Minibinder variants against a Pyrobaculum nucleotidyl transferase domain protein

The target was the polymerase nucleotidyl transferase domain-containing protein from Pyrobaculum.

Target sequence: MSRGFSERSEGAPPLSPEEIEEAVKIAMEAGAVAIYLFGSAARGKFVRGLSDIDLLVVTESPPPYRAKTKHIDAGDVNIIYMSIQEVCIAYMRGNSLVREALEEGKLVWGREVKCR

Starting binder: SEEELNRIKHLVDGNLPIEMIIPLSLADEVEEKVNRELGLIFRMLGFYEIKGPMRINIEAYEKGDNIIVLIEIKVTIELNYTEYVLLKEGEQ

Structure prediction before any mutation:
């Protein structure tokens, strides 16, 4: 078998800071206080072509819409919008998405959310 | 007491609008992308105790070089007193 087959496993570069900034720009909303990257990208397991870019945008007030998705060259940017109050209720209830974002995710914009 | 008040449950109706912007060049992937998005939203909704039927409406249309998918999810959630008060304070 040719050597070209083994090279395929190393061909996908990780998510760059510039790509994260592009995703943050797409996700930004007036009243946002924090944006967390979560999912495989936050865990250093981003696989280009297979992984999504998952963002949680925390806002001061209830958002007018709940979610947005937009495709960019790096992949699909999936954005969930939650108010501070919703995040904290979800955290207290042990919601897997919010716990992952706040405990294992990366704060990529704004200030850390504290539920107290 | 707060423990006694938290035995009283509050039902709140929610409407969750979702917008997906998918390049027309990826039209063959729309169903897969919608299913993935719904999965993520269902994970987020898992922090609530959902009561009654969930109603989901999905519309798709072309706009410029994109397919726009609009999803509207209507749910009723159950909160205890502490959660209800916290949520209402955020609305003020």
């Amino acid at each position: 078998m040719s050597r070209g087959f083994s090279e395929r496993s190393e061909g996908a570069p990780p998510l760059s800071p510039e790509e994260i900034e592009e995703a943050v720009k797409i996700a930004m909303e007036a009243g946002a206080v924090a944006i967390y990257l979560f999912g495989s990208a936050a865990r250093g397991k981003f696989v280009r072509g297979l992984s999504d870019i998952d963002l949680l945008v925390v806002t001061e007030s209830p958002p007018p819409y709940r979610a947005k998705t937009k495709h960019i060259d790096a992949g699909d940017v999936n954005i969930i919008y939650m108010s501070i109050q919703e995040v904290c209720i979800a955290y207290m209830r042990g919601n897997s998405l919010v716990r992952e974002a706040l405990e294992e995710g990366k704060l990529v914009w704004g200030r850390e959310v504290k539920c107290r | 007491s707060e423990e006694e008040l938290n035995r009283i449950k509050h039902l709140v109706d929610g409407n969750l609008p979702i917008e997906m912007i998918i390049p027309l060049s990826l039209a063959d992937e729309v169903e897969e992308k919608v299913n993935r998005e719904l999965g993520l939203i269902f994970r987020m909704l898992g922090f609530y105790e959902i009561k009654g039927p969930m109603r989901i409406n999905i519309e798709a249309y072309e706009k410029g070089d994109n397919i726009i998918v609009l999803i509207e999810i209507k749910v009723t959630i159950e909160l205890n007193y502490t959660e209800y008060v916290l949520l209402k304070e955020g609305e003020q």

Nothing was tested at the bench, so every structure and binding outcome here is a model's prediction.

1. M20H was predicted to make the binder bind far worse. In the starting design, M20 lay on the first strand and rested against target T69. The mutant could not be placed reliably on the target, so its contacts offered no explanation. A polar ring may have been a poor substitute for flexible, nonpolar methionine where this strand paired with the target's backbone. The starting design remained the parent sequence.

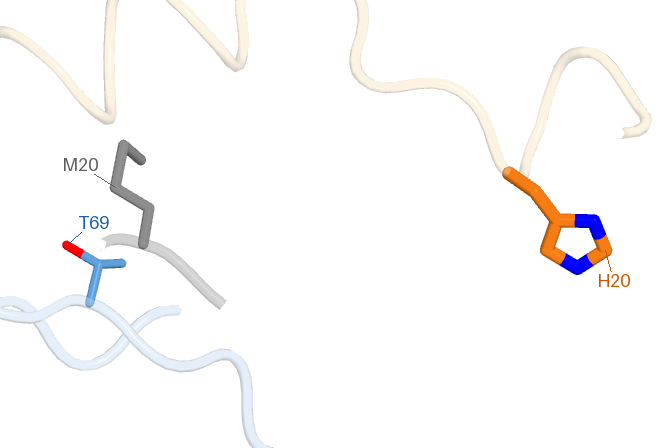
M20H overlaid on the earlier design's pose, with the old side chain in gray, the new one in orange and target T69 in blue. Throughout, dashed lines are the polar contacts of just the one model drawn; the discussion ignores those that don't recur across predictions.

2. With the L40G swap, the binder was expected to bind less strongly. From the second helix, L40 reached target F38, N78, I80 and L97, whereas glycine only grazed L97. Removing the side chain probably left this largely hydrophobic patch unfilled, and glycine may also have loosened the helix. The swap was dropped.

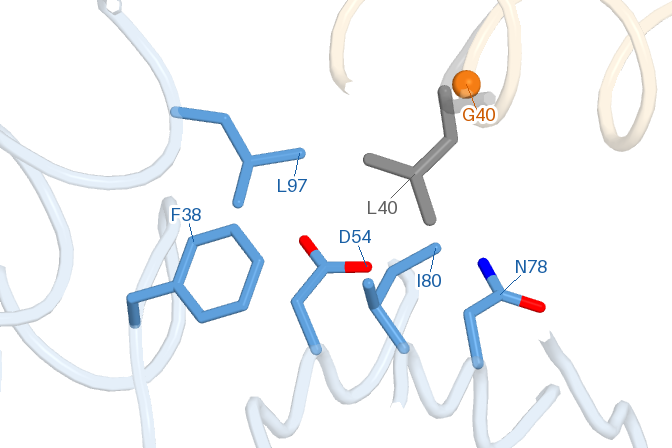
L40G with target F38, D54, N78, I80 and L97.

3. In the L87V mutant, modelled binding was about as strong as in the parent sequence. L87, on the third helix, touched target I89, and valine added C88 and M92. The first strand also gained backbone hydrogen bonds, but binder E83 and L86 lost their packing against the target helix bearing I89. These shifts may have cancelled out, and leucine stayed.

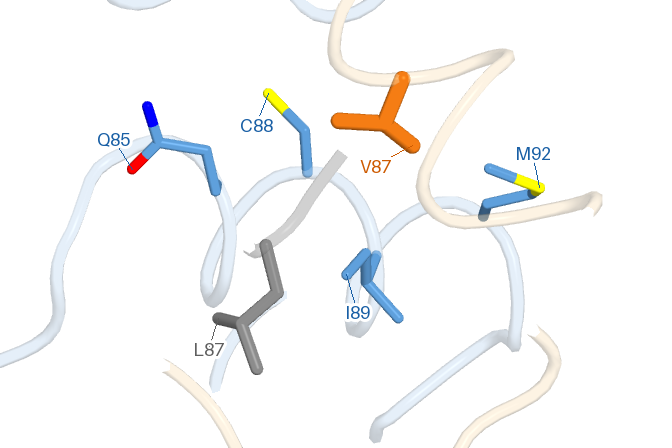
L87V with target Q85, C88, I89 and M92, the old binder overlaid on the new pose.

4. E37M made the binder bind far better in the prediction. E37, on the second helix, had formed a hydrogen bond with target T69; methionine instead lay against A67 and N78. A nonpolar chain probably suited this strand surface better than a carboxylate, which is costly to shield from water. The gain came even though binder L40 lost contact with target I80 and L97. This mutant became the parent sequence.

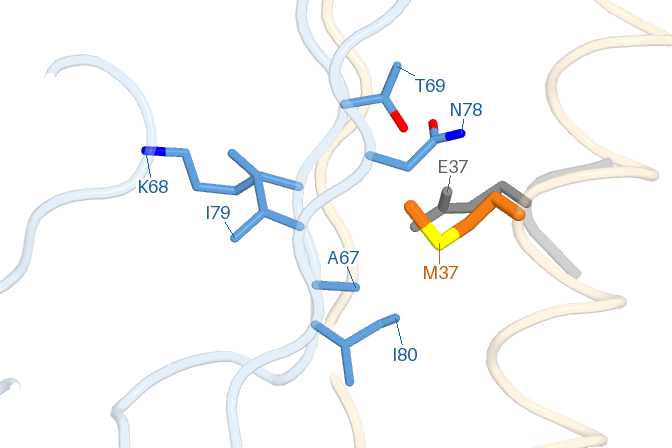
E37M among target A67, K68, T69, N78, I79 and I80.

5. Once E83I was added, the binder was predicted to hold the target less strongly. E83, on the third helix, had contacted target I89 and formed a salt bridge with R93. Isoleucine found no lasting partner, and binder L86 came away from target Q85 and I89, although L40 regained target I80. Loss of the charge pair was a likely cause, and the swap was not kept.

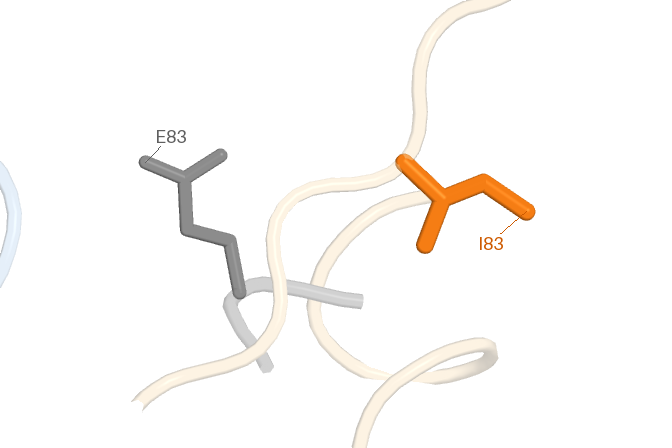
E83I with the old binder overlaid on the new pose and no target residue near enough to draw.

6. The F47S mutant had stronger computed binding than the parent sequence. F47, in the loop after the second helix, lay against target I89, A90, R93 and N95. Serine gave up I89 and A90, kept the backbone hydrogen bond to R93 and added a hydrogen bond to N95. A small hydroxyl side chain seemed to fit this polar spot better than a bulky ring. F47S joined E37M in the parent sequence.

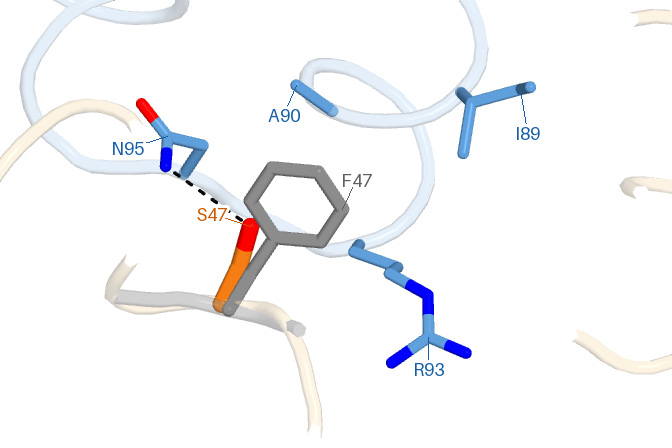
F47S beside target I89, A90, R93 and N95.

7. L86I made no appreciable difference to predicted binding. At this third-helix position, leucine and isoleucine both leaned on target Q85 and I89, suggesting that the surface accepted either branching pattern. A new backbone hydrogen bond between binder P17 and target A67 brought no evident benefit, and L86 was retained.

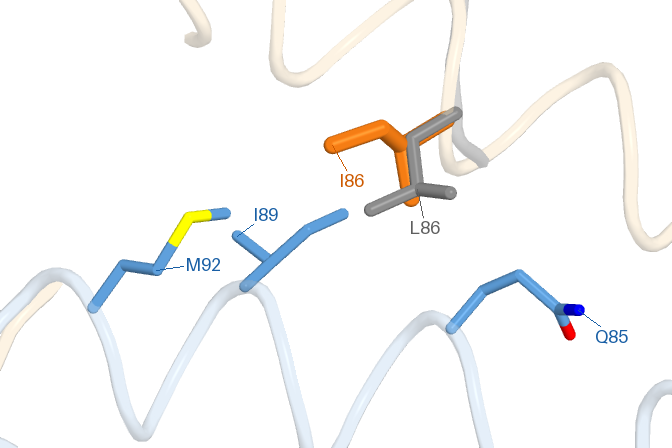
L86I with target Q85, I89 and M92.

8. Carrying L26F, the binder was expected to bind about as strongly as before. This loop residue met target H71 whether it was leucine or phenylalanine. The aromatic ring found no additional partner, so leucine apparently already supplied what the contact could use. The parent sequence was unchanged.

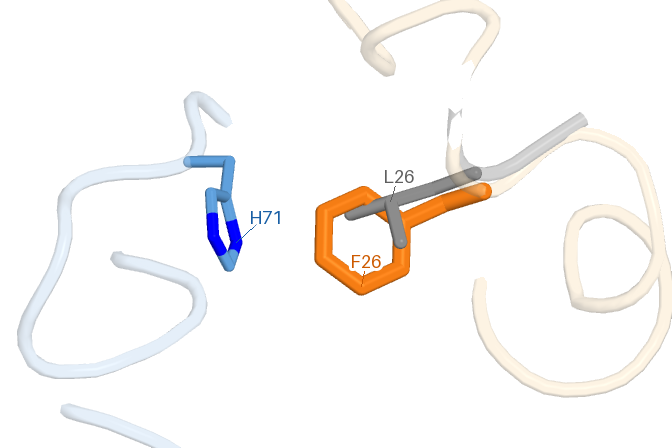
L26F next to target H71.

9. In the M44W mutant, modelled affinity was level with that of the parent sequence. M44, on the second helix, contacted target R66 and M82, with a backbone hydrogen bond to N95. Tryptophan kept these and reached I80. Elsewhere, binder M37 picked up target K68, while S47 lost its packing against target R93. The site seemed to have room for bulk without rewarding it, and methionine stayed.

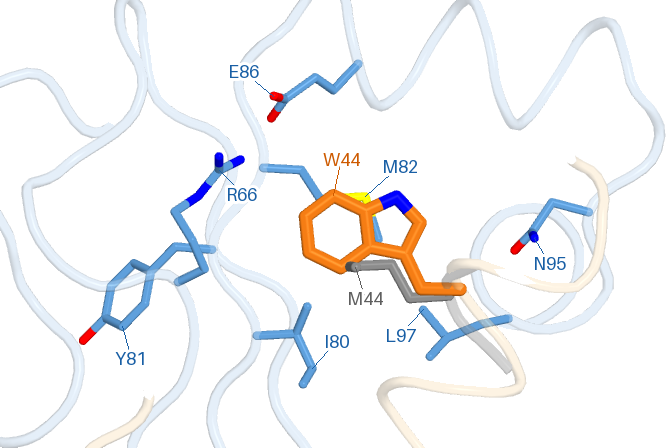
M44W among target residues including R66, I80, M82 and N95.

10. E49D left predicted binding much as it was. E49, on the second strand, only brushed target R93, whereas the shorter aspartate formed a salt bridge with it. That arginine already paired with binder E83, which may explain why another acid added little. The swap was not carried forward.

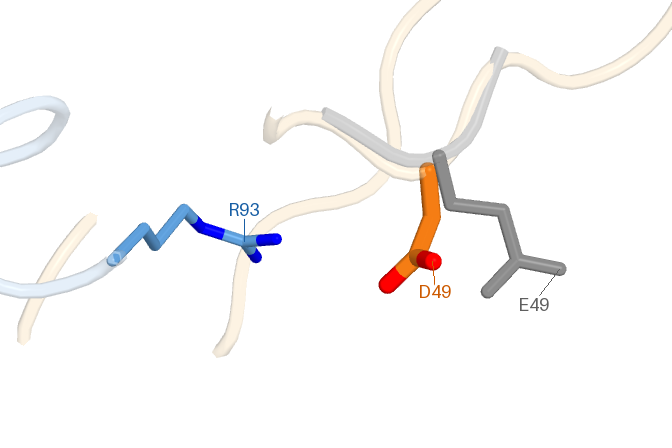
E49D beside target R93.

11. With M20R, the binder was predicted to bind far less strongly. Arginine kept methionine's packing against target T69, and added a hydrogen bond to it and a salt bridge with D76. However, neighbouring binder I21 lost its backbone hydrogen bond to target T69. The new polar contacts probably could not repay the disturbed strand pairing. Together with M20H, this suggested a need for a nonpolar side chain here, and M20 was kept.

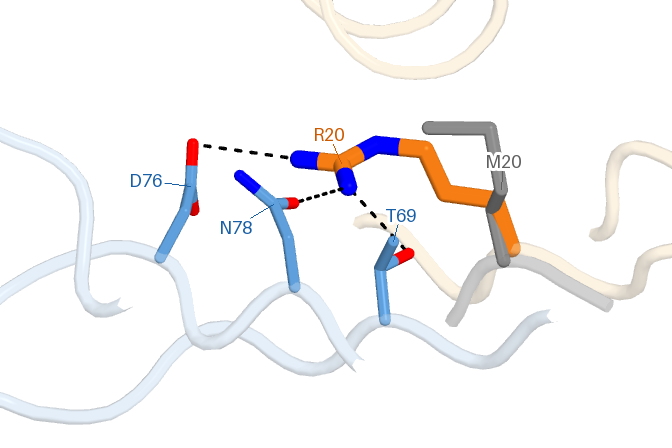
M20R with target T69, D76 and N78.

12. For the L40M mutant, computed binding roughly matched the parent sequence. Leucine at this stage touched target F38, N78 and L97; methionine kept F38 and N78 and traded L97 for D54 and I80. Set beside L40G, this implied that hydrophobic bulk mattered more than its exact shape. Leucine remained.

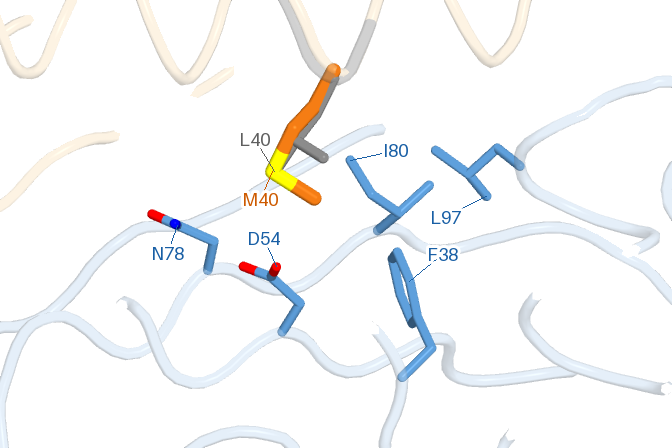
L40M with target F38, D54, N78, I80 and L97.

13. E83Y made the binder bind worse in the model. Tyrosine lay against target I89 and R93 but could not replace glutamate's salt bridge. Binder Y48 and E78 also lost contacts with target R93, and L86 with target Q85, while the first strand gained some packing. Since isoleucine had also fared worse, the negative charge appeared to matter, perhaps by holding R93 in place for its other partners. The swap was dropped.

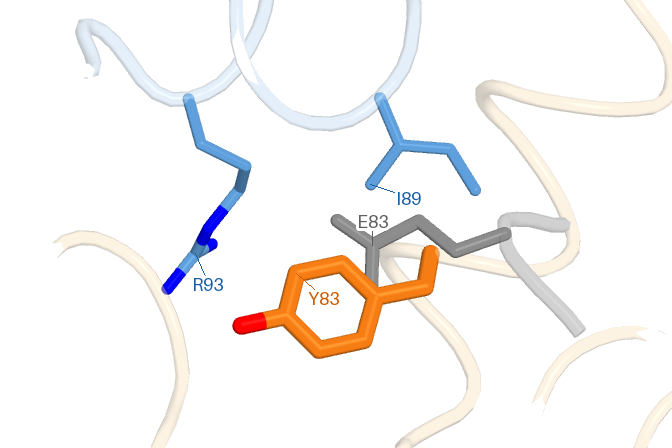
E83Y beside target I89 and R93.

14. Given the L79D swap, the binder was expected to bind less strongly. L79, on the fourth strand, only skimmed target I89 and R93, and aspartate made no stable contact. The larger changes were indirect: binder Y48 and E78 lost their hold on target R93, and E83 its packing against target I89. Leucine may have supported this part of the binder in a way a charged residue could not, and it was retained.

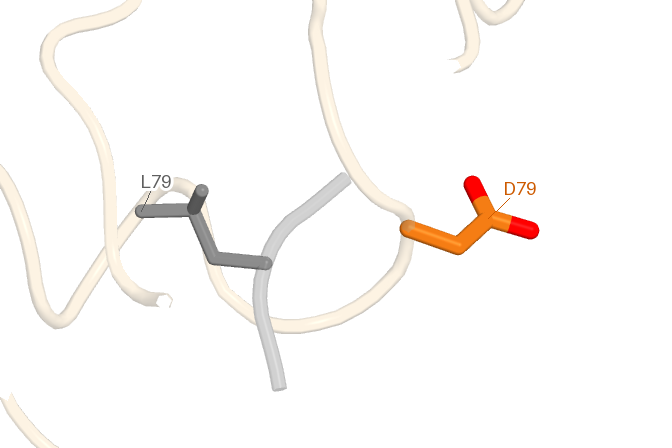
L79D with the old binder overlaid on the new pose and no target residue within drawing range.

15. In the Y48H mutant, predicted binding was about as strong as in the parent sequence. The loop tyrosine rested on target I89 and R93, which the smaller histidine scarcely reached. Close packing by this ring therefore seemed dispensable, at least when the surrounding contacts held. The parent sequence kept Y48.

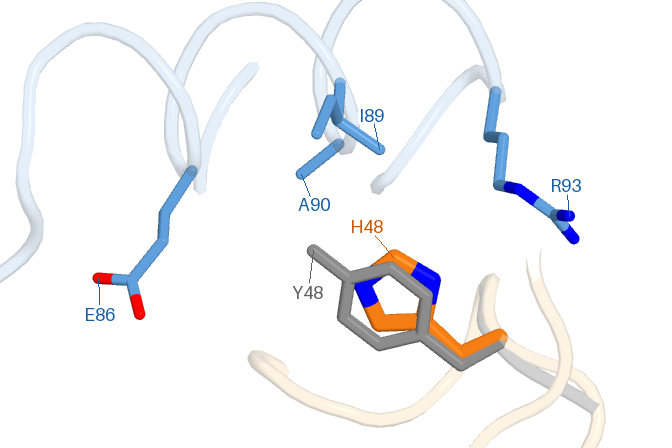
Y48H with target E86, I89, A90 and R93.

16. P17W had no clear effect on modelled binding. P17, on the first strand, touched target Y65 and made a backbone hydrogen bond with R66. Tryptophan lost the Y65 contact but bonded through its backbone to both R66 and A67. With strand pairing preserved, the trade was apparently even, and the swap was not adopted.

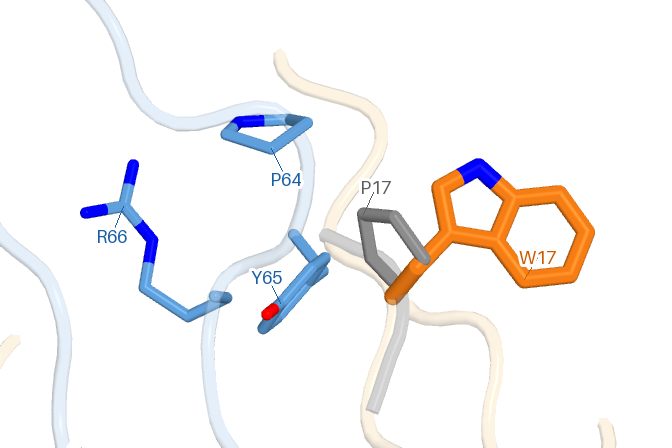
P17W near target P64, Y65 and R66.

The best design overall carried E37M and F47S. It was predicted to bind far better than the starting design, and its interface was modelled with confidence.

Final binder: SEEELNRIKHLVDGNLPIEMIIPLSLADEVEEKVNRMLGLIFRMLGSYEIKGPMRINIEAYEKGDNIIVLIEIKVTIELNYTEYVLLKEGEQ

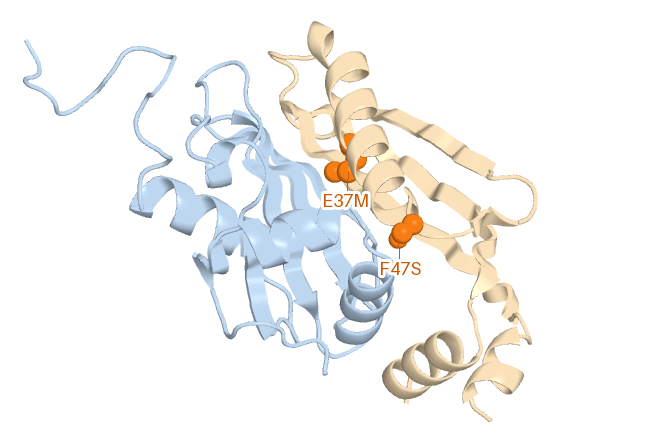
The whole final complex, with the target in pale blue, the binder in pale orange and the E37M and F47S side chains as orange spheres.

The predictions favored a binder whose first strand, through positions 17, 19 and 21, paired with the target backbone at R66, A67 and T69, with methionine at binder position 20. On the second helix, they favored methionine over glutamate at 37, facing target A67 and N78, and leucine or methionine at 40, facing target F38 and N78. Binder K33, R36 and R43 formed salt bridges with target D76, D52 and E100, respectively, though no swap tested their worth. Around target I89, R93 and N95, the preferred binder residues were a small polar serine at 47, an acidic glutamate at 83 and a nonpolar leucine at 79.

The predictions weighed most heavily against histidine or arginine at binder position 20, and also against glycine at 40, aspartate at 79 and either uncharged replacement at 83. Positions 17, 26, 44, 48, 49, 86 and 87 each tolerated the one swap tried, but neither extra bulk nor an added salt bridge among those swaps improved predicted binding.